# Shaping an antibody Fv against a bacterial DUF4258 protein

The target is a bacterial DUF4258 domain-containing protein, possibly just one domain of it: MKPIRLTKHARGYFERRGFTVDEVETAIRSETWQSAEKGRLECAREYEFGRDWNGCRYAWKKVNPIFVEEETEIVVITVYTFYY

The starting design, with its heavy chain (HC) and light chain (LC) each numbered sequentially: VH: DVQLQESGPSLVKPSQTLSLTCSVTGDSIITRGWSWIRKFPGNRLEYMGFVRFGGFASYNPSLKSRISITRDTSKNQYYLDLNSVTTEDTATYYCANQLLEYWGQGTLVTVSA VL: DIVLTQSPATLSVTPGNSVSLSCRASQSVKNILHWYQQKSHESPRLLIKYATMRESGIPSRFSGSGSGTDFTLSINSVETEDFGMYFCQQGDKTPYTFGGGTKLEIK

The predicted pose of the binder on its target:
Amino acid sequence: MKPIRLTKHARGYFERRGFTVDEVETAIRSETWQSAEKGRLECAREYEFGRDWNGCRYAWKKVNPIFVEEETEIVVITVYTFYY
Amino acid sequence: DVQLQESGPSLVKPSQTLSLTCSVTGDSIITRGWSWIRKFPGNRLEYMGFVRFGGFASYNPSLKSRISITRDTSKNQYYLDLNSVTTEDTATYYCANQLLEYWGQGTLVTVSA
Amino acid sequence: DIVLTQSPATLSVTPGNSVSLSCRASQSVKNILHWYQQKSHESPRLLIKYATMRESGIPSRFSGSGSGTDFTLSINSVETEDFGMYFCQQGDKTPYTFGGGTKLEIK
């Protein structure tokens, strides 16, 4: 099974988008992969949240990695998060 | 290469607060969720809870009124506070990342009068 | 809470033989079921993650299977270093939970 690596670009968003390496890995390992733009792949996983984020209270957070599958590793290009 | 080490008292009196520190090296604690696990006499493991980005914590409901997990990103440490302990809280306490890939060596905490 | 029931509680085996350890979840945990080994006076060691994915450095005689509610850890040709406690752990729904463990001991 291929290791998962986050690019420097993706790692720059940890604080701004509120995701962790753990959440990204669980999503990629446990959720169905879909086609994304530019020949990339994506998946998403919802997490209970029930907290304030940027001044608003949300019940849920969805973590949405965008990645490519290379020969020896999975490379996460960026990660989106959605609060609702 | 992530490494974790627990520190704190080995003996706590009933009704007091058990306070432990986990020191993390090899990566910044902002990138992961960080957990506390304990092992009771008799080999039962309990996932106590975790703290992740923004200081958000999730606690086992059996401990929710007594437990606090916090972090200090400037020291690359995170903490367990367990209030109002009883002898039933005697256990070996482990720090680990949220996915339980990297574990500290564990610290035995005895709660005794 | 999701209850993980491990069976048997104790498994006695002669080195060289193969064994299977069971973990059953009270509700689906998808593939988010992990297996740990713990020897006396040591921290738990991750063996298998996401039901089937062997962690780096774990011998190939360890394998995992299953999804949903029924999971198996298999050890082919048990070695003397394999004796100890084995735990399953689900990471799908909070609170995350462990199974009660299986003790693997020499017959």

All structures and outcomes here come from computed predictions of the interface, not from measurements of binding.

## The HC loops and their LC partners

What happens with valine in place of HC Gly33 and asparagine in place of HC Phe56? The modelled interface deteriorates. Valine keeps the backbone hydrogen bond to target Asp22 and adds contact with Thr20, but asparagine touches only target Arg51, where the ring also met Phe49. HC Asp27 loses its salt bridge to target Arg11 as well. The lost aromatic contact may matter, though neither swap is tested alone.

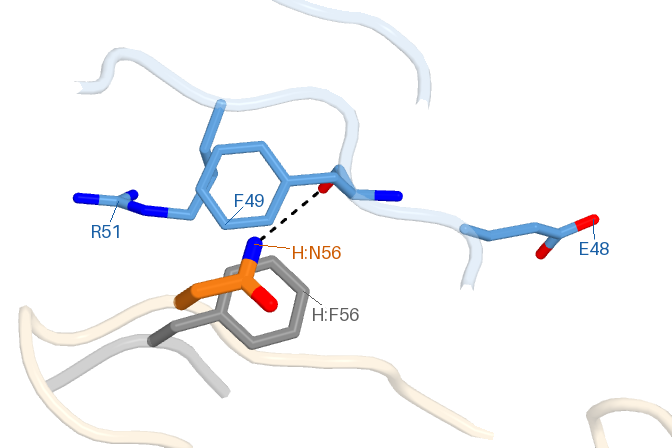
Asparagine in place of HC Phe56 near target Glu48, Phe49 and Arg51, with the old side chain gray, the new one orange and the target blue. The close-ups each come from a single predicted structure, whose polar contacts are dashed; the text goes by what most predictions agree on, which may be fewer bonds.

How does the design fare with methionine in place of HC Phe53 and isoleucine in place of LC Tyr50? The modelled interface deteriorates sharply, and the antibody cannot be placed reliably. The phenylalanine had rested against target Phe14, Glu15, Gly18 and Trp53. The tyrosine had lain along target Glu25, Thr26 and Arg29, hydrogen bonding to Thr26, which isoleucine's side chain cannot do.

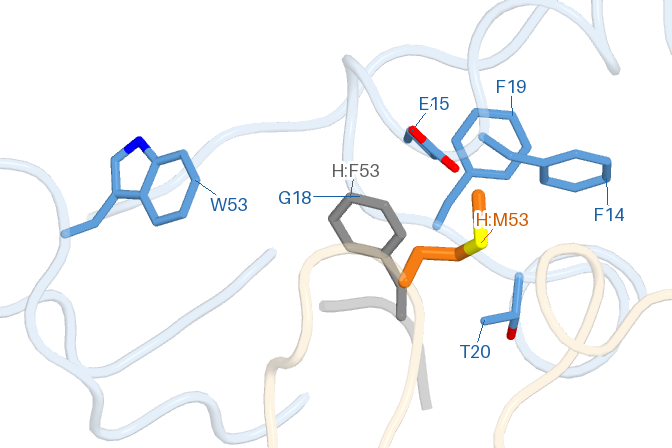
Methionine in place of HC Phe53, amid target Phe14, Glu15, Gly18, Phe19, Thr20 and Trp53.

What about leucine in place of HC Phe53, with valine in place of LC Ile32? The modelled interface holds level, so the start remains the working design. Leucine still meets target Phe14, Glu15 and Gly18 but misses Trp53, while valine trades target Ser30 for Thr26. Both sites seem to tolerate a somewhat smaller nonpolar group.

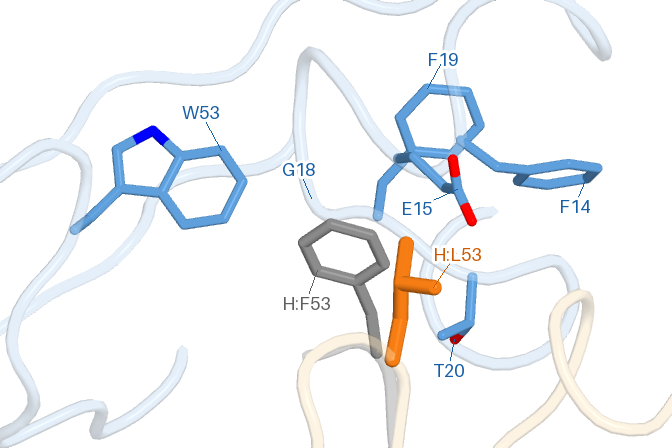
Leucine in place of HC Phe53, with target Phe14, Glu15, Gly18 and Trp53 among the residues drawn.

Does anything shift with histidine in place of HC Phe56 and valine in place of HC Leu99? The modelled interface is about the same, and neither swap is kept. Histidine, another flat ring, preserves contact with target Phe49 and Arg51. Valine touches target Asp22 but no longer Glu25. A new salt bridge from HC Arg71 to target Glu15 may offset small losses elsewhere.

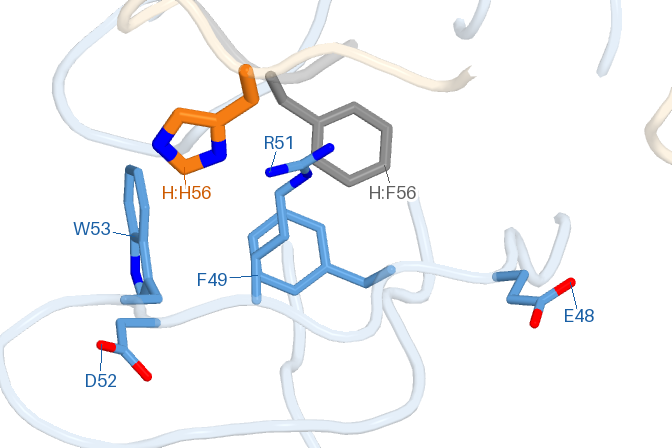
Histidine in place of HC Phe56, beside target Phe49, Arg51 and their neighbours.

## Around target Val21, Asp22 and Glu25

What follows from phenylalanine in place of HC Arg32 and glycine in place of LC Lys49? The modelled interface deteriorates severely, leaving no dependable binding geometry. The arginine had leaned on target Val21 and Asp22, and the lysine had touched target Met1 and formed a salt bridge with Glu25. Removing positive charge from this acidic stretch is a plausible cause.

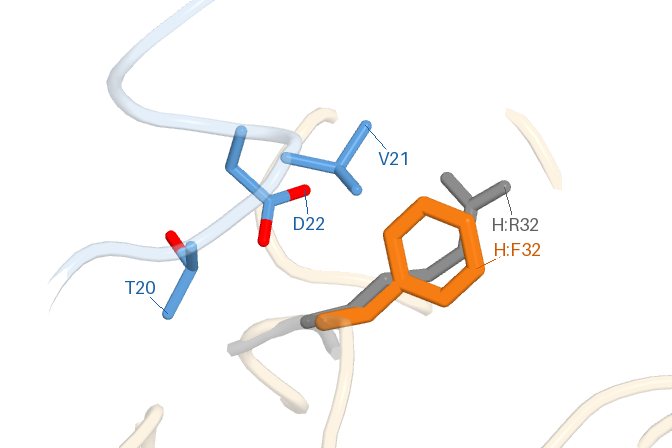
Phenylalanine in place of HC Arg32 near target Thr20, Val21 and Asp22, with the variant overlaid on the earlier design's pose.

How does glutamate in place of HC Leu99 fare on its own? The modelled interface deteriorates. Leucine had touched target Asp22 and Glu25, whereas glutamate meets only Asp22, adding a backbone hydrogen bond. LC Lys49 and LC Tyr50 also lose hold of target Glu25. Another negative charge probably sits poorly among these acids.

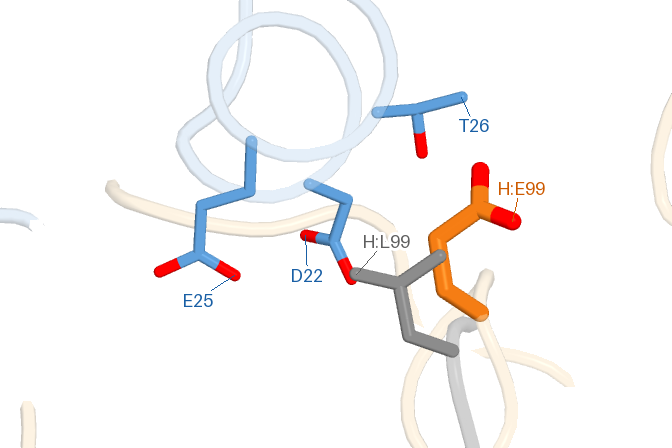
Glutamate in place of HC Leu99, facing target Asp22, Glu25 and Thr26.

And asparagine in place of HC Thr31, with tyrosine in place of LC Met53? This round, the modelled interface deteriorates too. Asparagine retains the contact with target Phe14 and the backbone hydrogen bond to Val21, but tyrosine keeps target Met1 while dropping Arg29. The salt bridges from HC Asp27 to target Arg11 and from LC Lys49 to target Glu25 disappear, possibly through a small shift in docking.

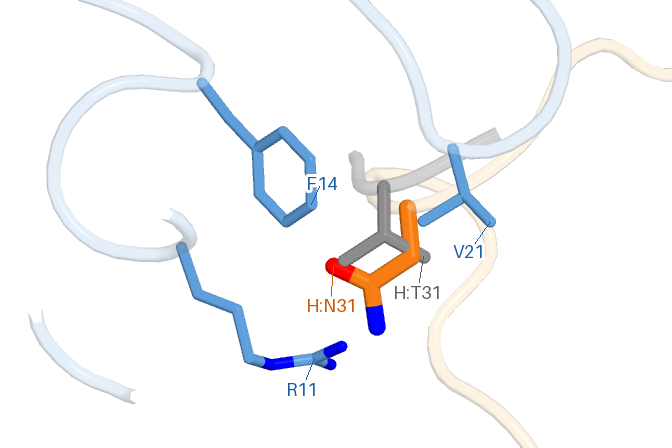
Asparagine in place of HC Thr31, near target Arg11, Phe14 and Val21.

What does lysine in place of HC Arg32 do? The modelled interface deteriorates drastically, with no trustworthy placement on the target. Lysine keeps the positive charge, so charge alone seems insufficient beside target Val21 and Asp22. Arginine's flat, hydrogen-bonding guanidinium group may be what counts.

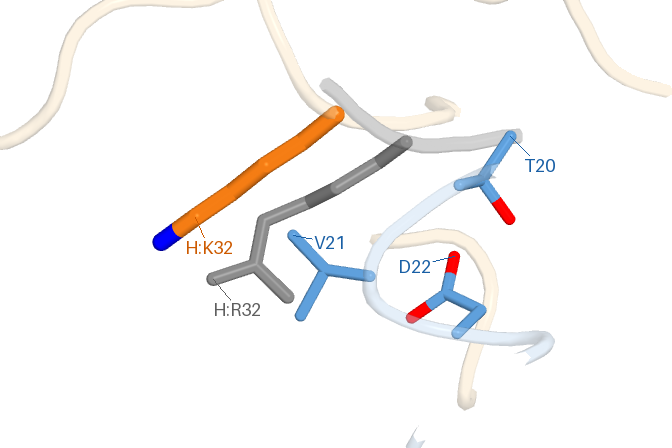
Lysine in place of HC Arg32, by target Thr20, Val21 and Asp22.

## The first LC loop

What comes of serine in place of LC Ile32? A large deterioration of the modelled interface follows, and the pose becomes uncertain. Isoleucine had nestled against target Ser30. Since valine was tolerated in an earlier pair, the site probably needs nonpolar bulk that a small, polar serine lacks.

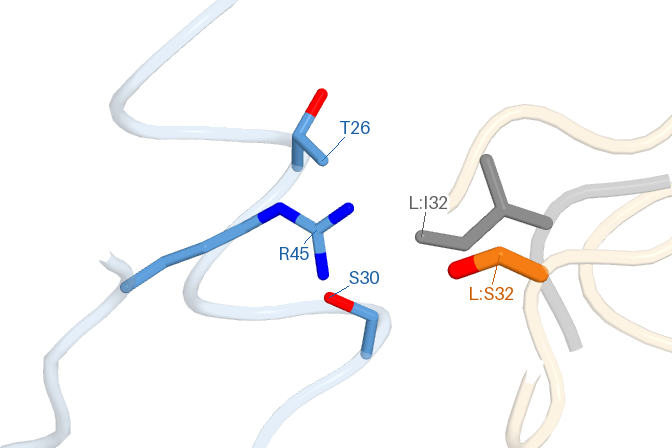
Serine in place of LC Ile32, near target Thr26, Ser30 and Arg45.

How about histidine in place of LC Lys30? The modelled interface is essentially unchanged, and the working design keeps lysine. That residue forms a salt bridge with target Glu31 but also lies near the positive target Arg45, while histidine makes no consistent contact. Losing an attraction and a repulsion together may roughly cancel.

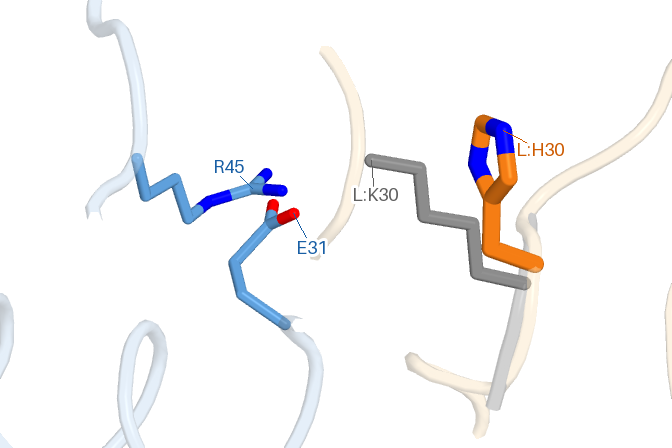
Histidine in place of LC Lys30, with target Glu31 and Arg45.

## CDR-H2, CDR-H3 and the surrounding loops

What results from isoleucine in place of both HC Phe53 and HC Leu99? The modelled interface improves, and both swaps enter the working design. HC Ile53 meets target Phe14, Glu15 and Gly18 without Trp53, HC Ile99 touches target Asp22 without Glu25, and HC Arg52 gains contact with target Thr20. These contacts do little to explain the gain, and neither swap can claim it alone.

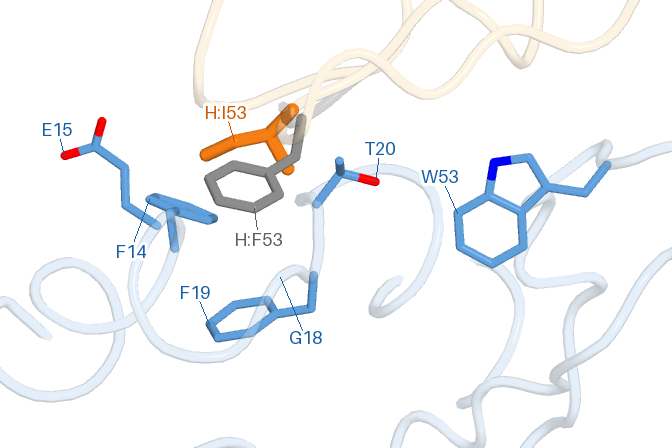
Isoleucine in place of HC Phe53, with target Phe14, Glu15, Gly18 and Trp53 among the residues shown.

Where do tyrosine in place of HC Asp27 and glycine in place of LC Tyr50 lead? The modelled interface deteriorates steeply, and no convincing complex emerges. The swaps remove the acid that paired with target Arg11 and the ring that covered target Glu25, Thr26 and Arg29. Both rounds that replace LC Tyr50 end this way, suggesting it is an anchor, though each includes another swap.

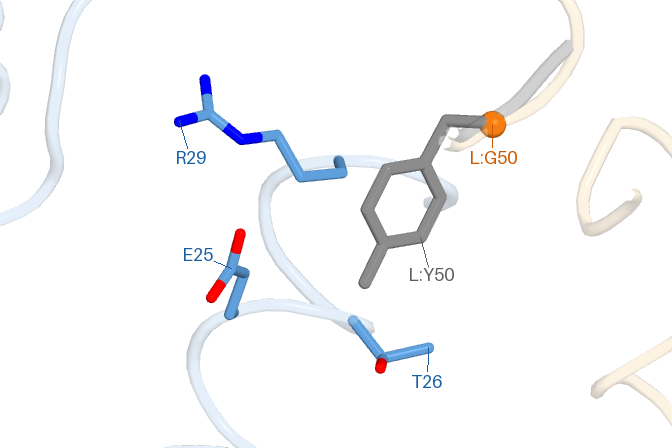
Glycine in place of LC Tyr50 near target Glu25, Thr26 and Arg29, with the variant superimposed on the earlier design's pose.

What is the effect of serine in place of HC Thr31 and tyrosine in place of HC Arg52? The modelled interface improves, and the pair is carried forward. Serine preserves threonine's links to target Phe14 and Val21. Arginine had formed a salt bridge with target Glu23 while sitting close to the like-charged Lys61. Tyrosine gives up both, stays against target Thr20 and hydrogen bonds to Arg51. A neutral, polar ring may suit this patch of mixed charge, although serine could contribute.

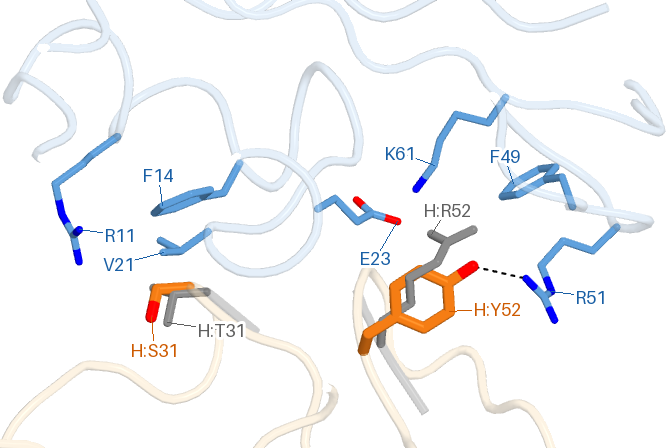
Tyrosine in place of HC Arg52 and serine in place of HC Thr31, with target Phe14, Val21, Glu23, Arg51 and Lys61 among the residues drawn.

What if leucine goes in place of both HC Ile99 and LC Gly91? The modelled interface deteriorates. In the working design HC Ile99 now reaches target Glu25 as well as Asp22, while leucine meets only Asp22. LC Leu91, like the glycine, only grazes target Arg45, so its bulk adds little contact. Either swap could be responsible.

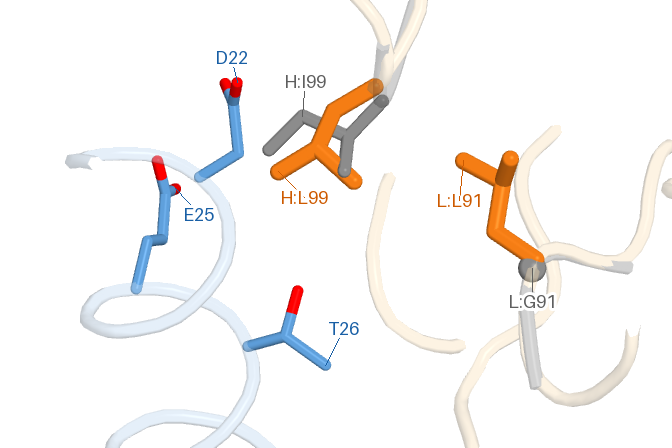
Leucine in place of HC Ile99 and of LC Gly91, shown with target Asp22, Glu25 and Thr26.

How do leucine in place of HC Phe56 and alanine in place of HC Ile99 compare? The modelled interface hardly moves, and neither is adopted. Leucine touches target Phe49 and Arg51, where the ring currently touches only Arg51. Alanine keeps target Asp22, with a backbone hydrogen bond, but misses Glu25, which also loses its salt bridge to LC Lys49. Gains and losses may balance.

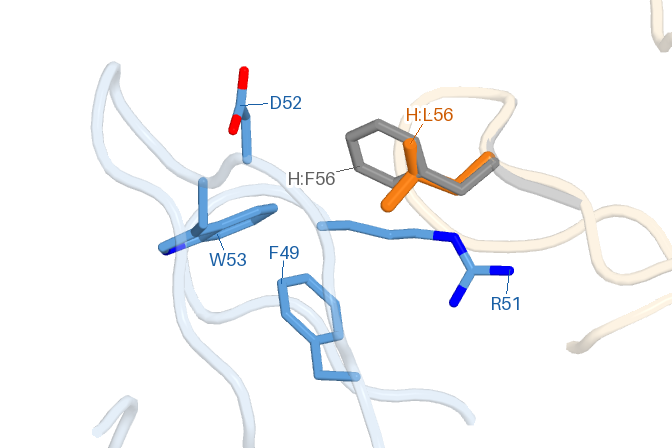
Leucine in place of HC Phe56, alongside target Phe49, Arg51, Asp52 and Trp53.

What happens with phenylalanine in place of HC Ile53, restoring the starting residue? The modelled interface improves, and the working design takes this swap. By now the isoleucine lies against target Gly18, Phe19, Thr20 and Trp53. The ring keeps Gly18 and Trp53 and exchanges the others for Phe49 and Lys61, plausibly fitting this aromatic patch better. HC Gly54 gains a backbone hydrogen bond to target Glu15, though HC Arg32 loses a salt bridge it had formed with target Asp22.

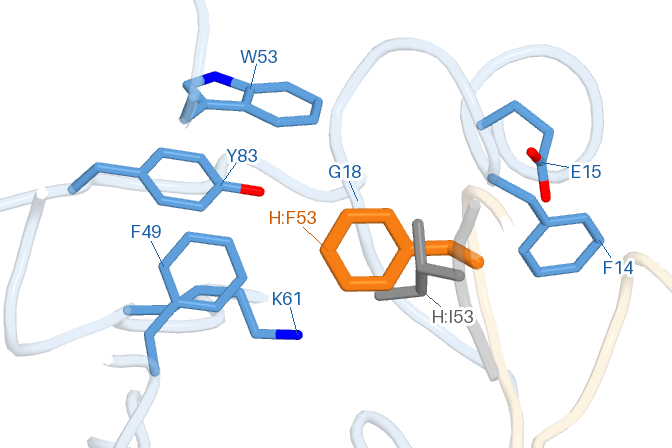
Phenylalanine in place of HC Ile53, with target Gly18, Phe49, Trp53 and Lys61 among the residues shown.

How does the design respond to leucine in place of HC Arg32? The modelled interface deteriorates greatly. Leucine still touches target Val21 and Asp22, and the contact lost between HC Ile99 and target Glu25 seems too little to explain the drop. As with lysine and phenylalanine, the missing guanidinium group is a likely suspect.

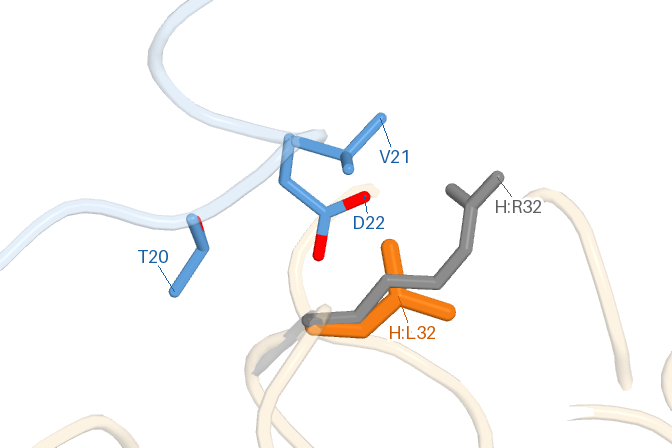
Leucine in place of HC Arg32, next to target Thr20, Val21 and Asp22.

## What the target asks of a binder

The best design carries HC Ser31, Tyr52 and Ile99, with HC Phe53 restored and the LC unchanged. Its modelled interface is confidently predicted and greatly improved over the start.

Its sequence is: VH: DVQLQESGPSLVKPSQTLSLTCSVTGDSIISRGWSWIRKFPGNRLEYMGFVYFGGFASYNPSLKSRISITRDTSKNQYYLDLNSVTTEDTATYYCANQILEYWGQGTLVTVSA VL: DIVLTQSPATLSVTPGNSVSLSCRASQSVKNILHWYQQKSHESPRLLIKYATMRESGIPSRFSGSGSGTDFTLSINSVETEDFGMYFCQQGDKTPYTFGGGTKLEIK

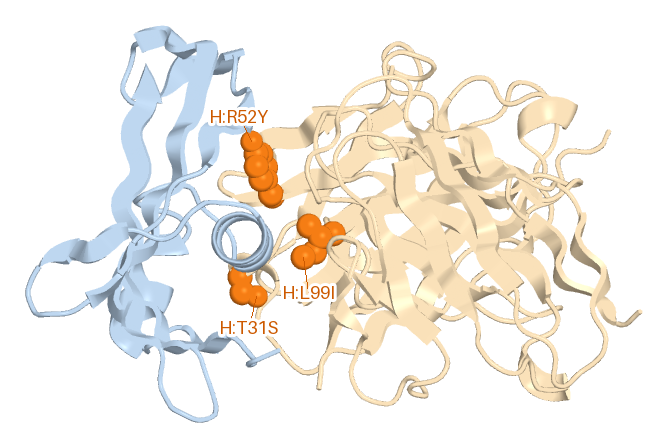
The whole final complex, with the target pale blue, the binder pale orange and side chains that differ from the start as orange spheres.

Around target Val21, Asp22 and Glu25, the predictions favor arginine specifically at HC 32 and an uncharged side chain at HC 99, with isoleucine in the best design. Backbone hydrogen bonds from HC 31 and 33 help define this centre. They also favor nonpolar bulk at LC 32, against target Thr26 and Ser30.

Near target Phe49 and Trp53, the preferred residue at HC 53 is phenylalanine, at least beside HC Tyr52, which arrived together with HC Ser31. A ring or leucine appears acceptable at HC 56. Paired swaps give more tentative support for keeping LC Tyr50 over target Thr26, LC Lys49 against target Glu25 and HC Asp27 against target Arg11, while LC 30 looks forgiving.

The predictions argue against replacing HC Arg32, even with lysine, against an acid at HC 99, and against a small polar residue at LC 32.